Researcher: A glutamate sits among phenylalanines and arginines at this site on a gammaproteobacterial holo-[acyl-carrier-protein] synthase.

The target is: MPIAGIGTDIVEIDRIRQIYLRHPEKFISRILSESEQRDFAEIDNKAAFLAKRFAAKEAAAKALGTGIGEHAAFVDFSVTHSAEGQPILDIQGRAKALMQQRNLVASHISLSDESALALAFVVFETA

The starting 68-residue minibinder is: MTIEEVVEEVAKEYGIKNPNLVLLFYDLDIQKGLSLEELEEEIEEVFGDKGSEGYRYAMLQAVKAKNQ

Computed backbone of the complex, before any changes:
């Protein structure tokens, strides 16, 4: 139950849109997990989707203590949703190894966006 | 000095909130074979809005550092 990590991030949706439009396939492969790429194919508002995922993964990596880099890549994280529509953070790869090494047993994520901005907030619990 | 170190230093100086956007854009664009002038135009298109001066500077310094 103790909180052992917290991270936040905020990003401009238009900035994400402009980078995405210059290299759509490379952007997607660098930022989104395979399951998220399937979800992305069905989305109308692509820029907001990408911005929320970017912010979510930045926030998660900050909460792990490393940020995105050697120990945690964007594709190590996936955002899915419960039956009720609540975002769920799934962690794989090197980021999962780090989570286990730090004895983190649960994650919580909240996402929001307002016209120009996307925001994410991530909390980890330790045993 | 690595590209990551250059971007990090500029980010601290200019208060850049999302320096990984610079690294991402740099990584995506650097292999296009563009002239420096063409690359500067692309940087202006993506980071040319008011308030993004730090991002533009970080990107240009990363490009200069690579060419050194």
């Amino acid at each position: 139950m103790p909180i052992a990590g917290i991270g936040t991030d905020i990003v401009e949706i238009d900035r994400i849109r402009q980078i995405y439009l210059r290299h759509p396939e490379k952007f997607i492969s660098r930022i989104l997990s395979e399951s998220e790429q399937r979800d992305f194919a069905e989305i109308d508002n692509k820029a907001a989707f990408l911005a929320k995922r970017f912010a979510a993964k930045e926030a998660a990596a900050k909460a792990l203590g490393t940020g995105i880099g050697e120990h945690a890549a964007f594709v190590d994280f996936s955002v899915t949703h419960s039956a009720e529509g609540q975002p769920i953070l799934d962690i794989q790869g090197r980021a999962k190894a780090l989570m286990q090494q730090r004895n983190l047993v649960a994650s919580h994520i909240s996402l929001s966006d307002e016209s120009a901005l996307a925001l994410a907030f991530v909390v980890f619990e330790t045993a | 000095m690595t590209i990551e170190e250059v971007v990090e230093e500029v980010a601290k100086e200019y208060g850049i909130k999302n320096p990984n956007l610079v690294l991402l854009f740099y990584d995506l664009d650097i292999q296009k074979g563009l002239s420096l002038e063409e690359l500067e135009e692309e940087i202006e298109e993506v980071f040319g809005d008011k308030g993004s001066e730090g991002y533009r500077y970080a990107m240009l310094q990363a490009v200069k550092a690579k060419n050194q």

How do they meet?

Modeller: Mainly through the binder's second helix, helped by its third helix and loops. All structures and binding changes here are computed predictions, not observations. Replaced residues are always the binder's, and the partners they touch are the target's.

Researcher: In helix 2, Leu24 lies against Phe27, Arg30 and Ile31, while loop residue Ser52 hydrogen-bonds to Arg15. What is the impact of Leu24 to Ile with Ser52 to Asp?

Modeller: Predicted binding strength increases, making this the running best. Ile24 trades Ile31 for Phe74, and Asp52 forms a salt bridge with Arg15, though near the like-charged Glu12. Binder Leu21 also gains Ile16. Either replacement could be responsible.

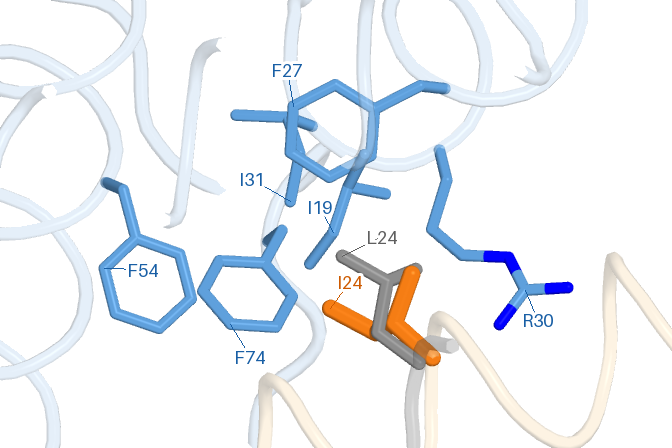
Leu24 to Ile near Phe27, Arg30 and Phe74, with the old side chain gray, the new one orange and target residues blue. These views use one predicted model apiece and draw its polar contacts as dashes; the text goes by what most predictions agree on, which may be fewer bonds.

Researcher: Leu21, in helix 2, nestles among Arg15, Ile16, Ile19 and Phe54. Would Leu21 to Asp help or hurt?

Modeller: It is predicted to hurt badly, leaving no reliable bound arrangement. Burying a charge in this largely hydrophobic pocket is probably too costly.

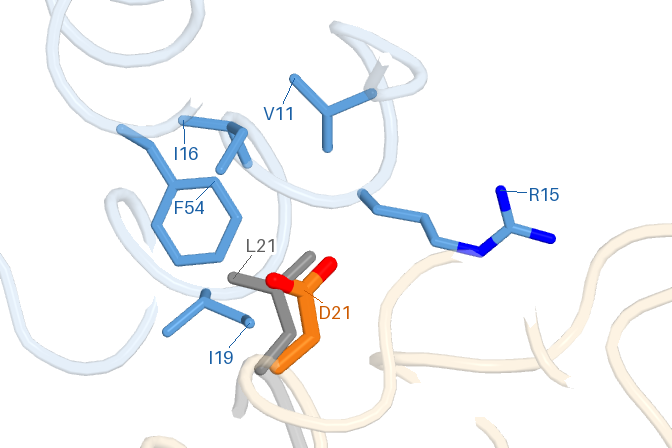
Leu21 to Asp, overlaid on the earlier pose, near target Ile16, Ile19 and Phe54.

Researcher: Asp29 in helix 2 touches and hydrogen-bonds to His23, and Tyr55 in helix 4 rests on Arg15. Which way do Asp29 to Leu and Tyr55 to Trp push binding?

Modeller: Upward, in the prediction, and both carry forward. Leu29 only grazes His23, while Trp55 stays on Arg15. Binder Phe25 gains Gln18, and Asp52 no longer sits close to Glu12. A broader ring may cover the arginine better, but neither replacement is isolated.

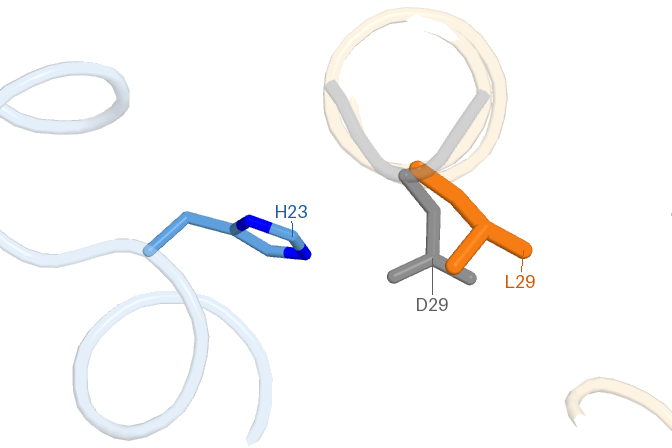
Asp29 to Leu beside target His23.

Researcher: Loop residue Asn18 hydrogen-bonds to Asp9 and the Ile10 backbone, and touches Val11 and Phe54. Leu21's pocket now includes Phe27. Is the variant with Asn18 to Ser and Leu21 to Phe a stronger binder?

Modeller: No, it is predicted to be far weaker, with no dependable placement. Serine may be too short for those bonds, or phenylalanine too bulky for the pocket.

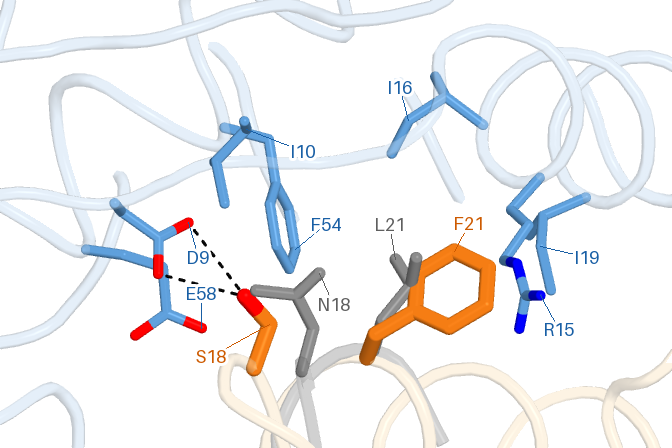
Asn18 to Ser and Leu21 to Phe near target Asp9, Ile10 and Phe54.

Researcher: How does Asn18 to Phe, removing that hydrogen-bonding amide, affect binding alongside Ile24 to Leu, where isoleucine touches Phe27, Arg30 and Phe74?

Modeller: Computed binding strength decreases sharply, and the docking becomes uncertain. Leu24 is accommodated in the starting design, so I suspect the lost amide, though this pair cannot establish that.

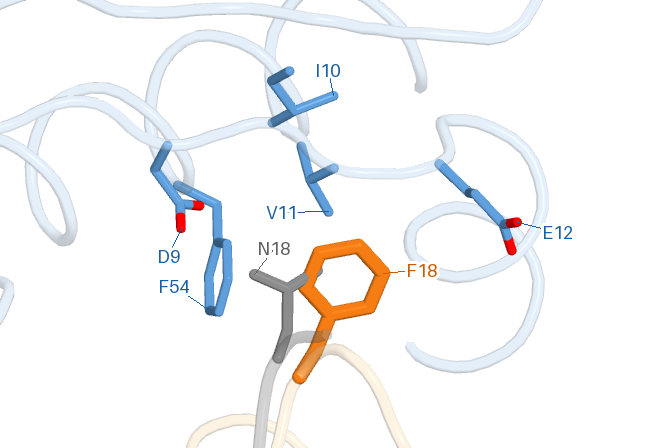
Asn18 to Phe near target Asp9, Ile10 and Val11.

Researcher: Gln31 in helix 2 hydrogen-bonds to Lys26. Would Gln31 to Met help or hurt?

Modeller: Neither, really, in the model, so the running best stands. Methionine leans against Lys26, perhaps exchanging an exposed hydrogen bond for packing of similar value.

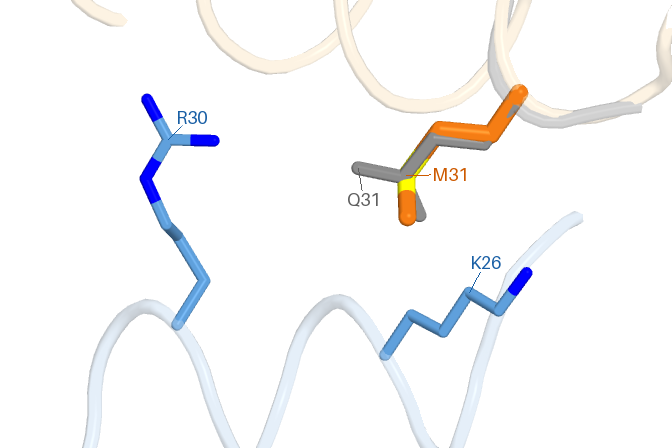
Gln31 to Met near target Lys26 and Arg30.

Researcher: In which direction does Asn18 to Tyr alone push binding, given asparagine's bonds to Asp9 and Ile10?

Modeller: Steeply downward, by prediction. Tyrosine touches Val11 and Glu12 and bonds to the Glu12 backbone, but loses both original hydrogen bonds and the Phe54 contact. The compact amide seems to fit a geometry that the long ring cannot.

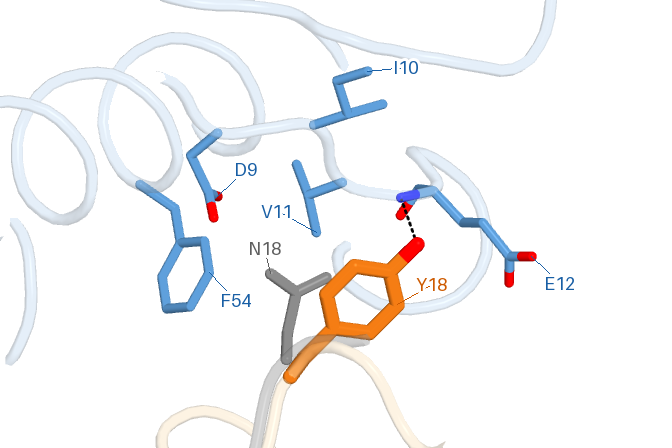
Asn18 to Tyr near target Asp9, Val11 and Glu12.

Researcher: Asn20 in helix 2 hydrogen-bonds to Glu58, and Ile24 meets Phe27, Arg30 and Phe74. Does Asn20 to Trp with Ile24 to Asp make a stronger binder?

Modeller: No, a much weaker one is expected, and no convincing complex emerges. Tryptophan may crowd a polar spot, while aspartate would put charge against aromatic rings.

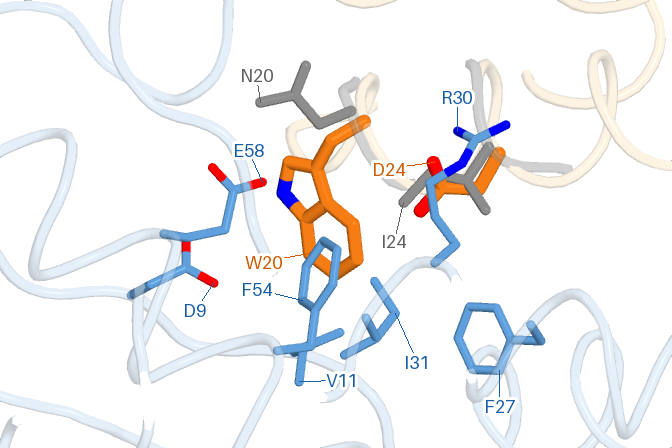
Asn20 to Trp and Ile24 to Asp, overlaid on the earlier pose, near target Phe27 and Glu58.

Researcher: Asn18 and Asn20 bond to Asp9 and Glu58, respectively. What is the impact of Asn18 to Asp with Asn20 to Asp?

Modeller: Predicted binding strength decreases greatly. Each aspartate faces an acidic residue, the binder shifts, and Leu21 loses Phe27. With size nearly unchanged, the likely cause is repulsion replacing hydrogen-bond donation.

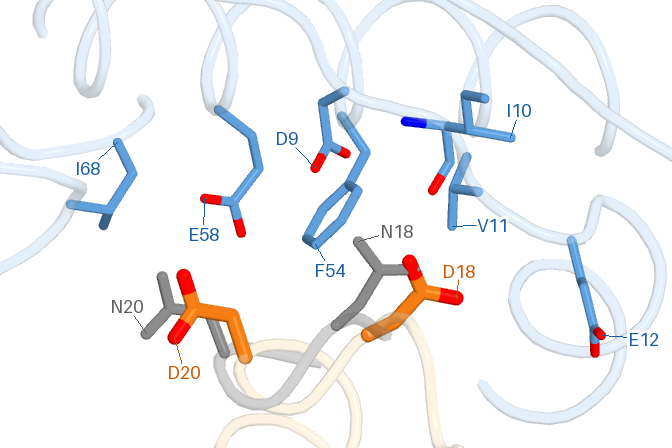
Asn18 to Asp and Asn20 to Asp near target Asp9 and Glu58.

Researcher: Leu28 in helix 2 lies against His23, Lys26 and Phe27. Would Leu28 to Trp help or hurt, together with Asn20 to Val at the Glu58 contact?

Modeller: It hurts severely in the prediction, with no trustworthy binding geometry. Valine's side chain cannot hydrogen-bond, and tryptophan may overfill leucine's space.

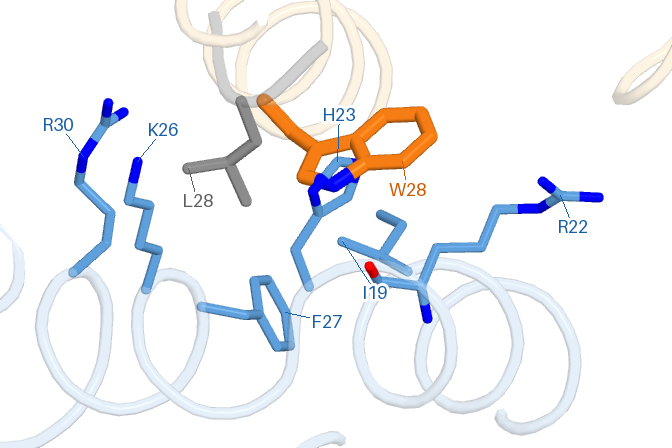
Leu28 to Trp, overlaid on the earlier pose, near target His23, Lys26 and Phe27.

Researcher: Which way does binding move with Asn20 to Trp at the Glu58 bond and Trp55 to Tyr at the Arg15 contact?

Modeller: Far downward, as modelled, and the binder's position is unresolved. Tyr55 is tolerated earlier, which casts suspicion on Trp20 without isolating it.

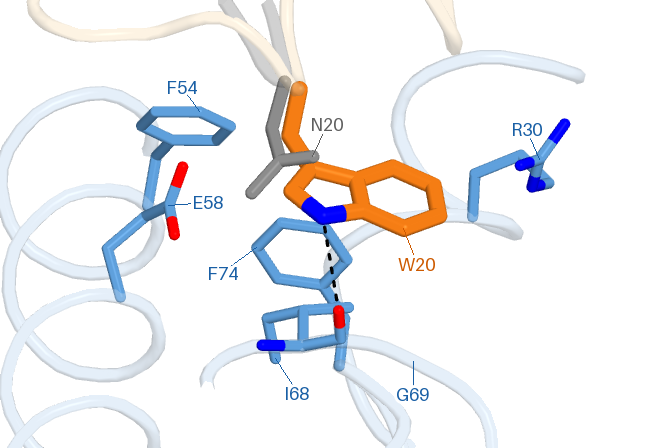
Asn20 to Trp near target Phe54, Glu58 and Phe74.

Researcher: Phe25 in helix 2 covers Gln18, Ile19 and Arg22. Is the Phe25 to Asp variant a stronger binder?

Modeller: Yes, it is predicted to be much stronger and becomes the running best. Asp25 keeps Ile19 and forms a salt bridge with Arg22. Binder Glu42 loses its own bridge to that arginine, while Phe47 gains contact with it. Arg22 apparently prefers a nearby carboxylate to a ring here.

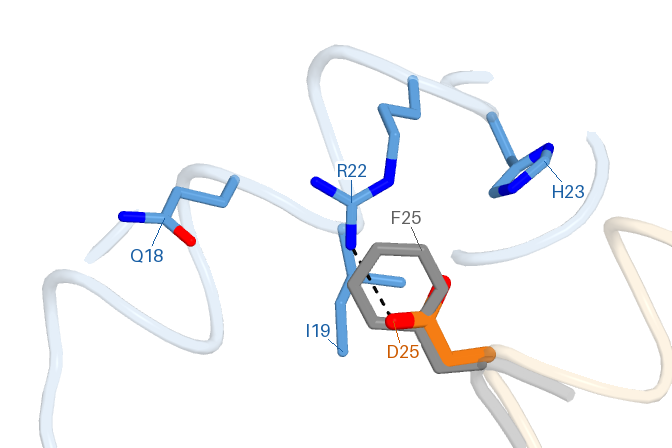
Phe25 to Asp near target Gln18, Ile19 and Arg22.

Researcher: Asp52 pairs with the charge of Arg15. What does Asp52 to Gln do?

Modeller: Computed binding strength is essentially unaffected, and Asp52 stays. Glutamine hydrogen-bonds to Arg15, suggesting that a neutral polar partner suffices.

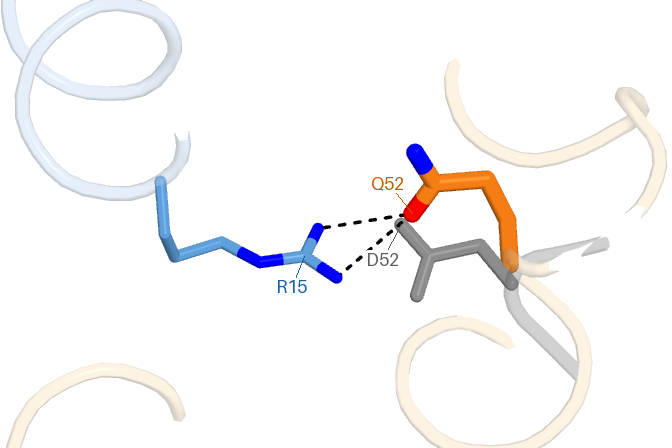
Asp52 to Gln beside target Arg15.

Researcher: Ile24 and Leu28 both touch Phe27, with Arg30 beside the former and Lys26 beside the latter. Would Ile24 to Phe with Leu28 to Lys help or hurt?

Modeller: It should hurt greatly, according to the model, which finds no credible fit. The ring may be too large, or the lysine repelled by its positive neighbours.

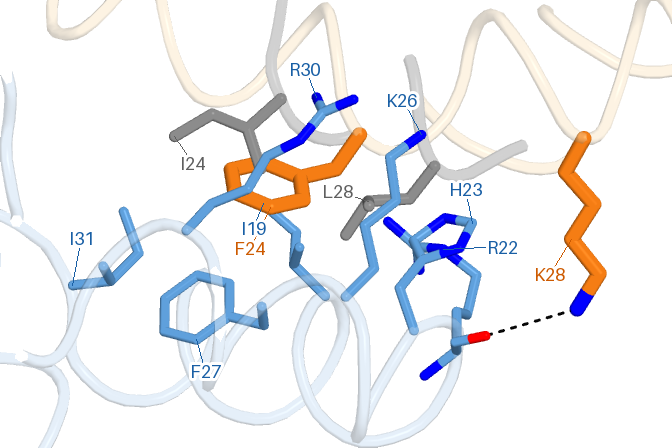
Ile24 to Phe and Leu28 to Lys near target Lys26, Phe27 and Arg30.

Researcher: Leu21 touches Arg15, Ile16, Ile19, Phe27 and Phe54. Where does Leu21 to Ile push binding?

Modeller: Sharply downward, in the prediction. Ile21 gains Val11 but loses Phe27, while binder Trp55 gains Ile19 and Phe47 loses Arg22. Both side chains are hydrophobic and equal in size, so the pocket probably discriminates by branching.

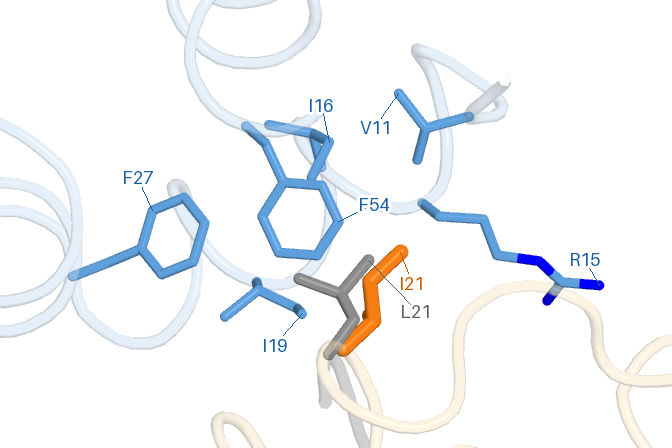
Leu21 to Ile near target Val11, Phe27 and Phe54.

Researcher: Is binding stronger with Leu21 to Phe in that pocket and Asn20 to Leu at the Glu58 bond?

Modeller: No, it is predicted to be far weaker. Leu20 leaves Glu58 for Phe54, Ile68 and Phe74, and Phe21 swaps Phe27 for Val11. Binder Asp25 gains a hydrogen bond to His23, but Asn18 loses Asp9 and Val11, and Ile24 loses Arg30. The new packing seemingly cannot repay those losses.

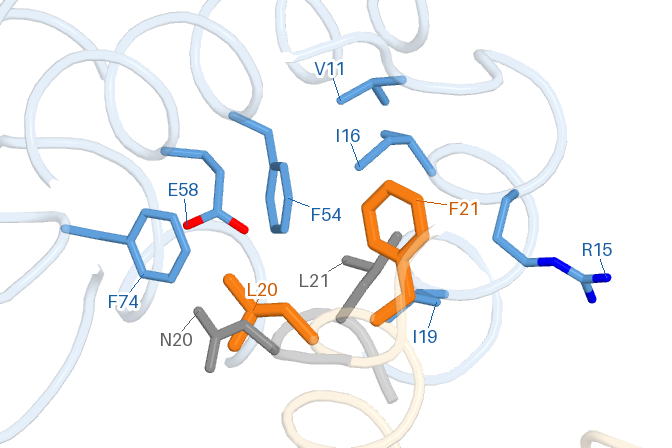
Asn20 to Leu and Leu21 to Phe near target Phe54, Glu58 and Phe74.

Researcher: Which design is best overall?

Modeller: The one combining Leu24 to Ile, Phe25 to Asp, Asp29 to Leu, Ser52 to Asp and Tyr55 to Trp, predicted to bind far better than the start.

Its sequence is: MTIEEVVEEVAKEYGIKNPNLVLIDYDLLIQKGLSLEELEEEIEEVFGDKGDEGWRYAMLQAVKAKNQ

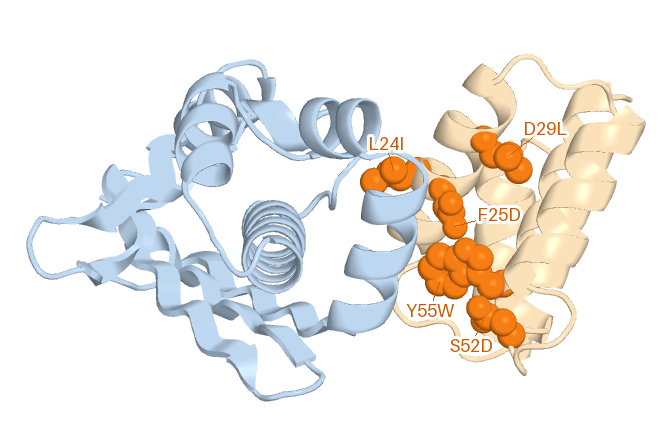
The whole final complex, with the target pale blue, the binder pale orange and side chains differing from the start as orange spheres.

Researcher: What does this target want from a binder?

Modeller: The predictions favor compact hydrogen-bond donors at its acidic patch: Asn18 for Asp9 and the Ile10 backbone, and Asn20 for Glu58. Beside them, they favor aliphatic Leu21, Ile24 and Leu28 around target Phe27, although positions 20, 24 and 28 change only in paired replacements.

They also favor partners for the arginines: above all Asp25 for Arg22, then aspartate or glutamine at 52 for Arg15, with Trp55 alongside. Asp27 bridges to Arg30 but is never varied. They disfavor acids or bulky rings in place of the asparagines, charge or extra bulk in the hydrophobic core, and even altered branching at Leu21.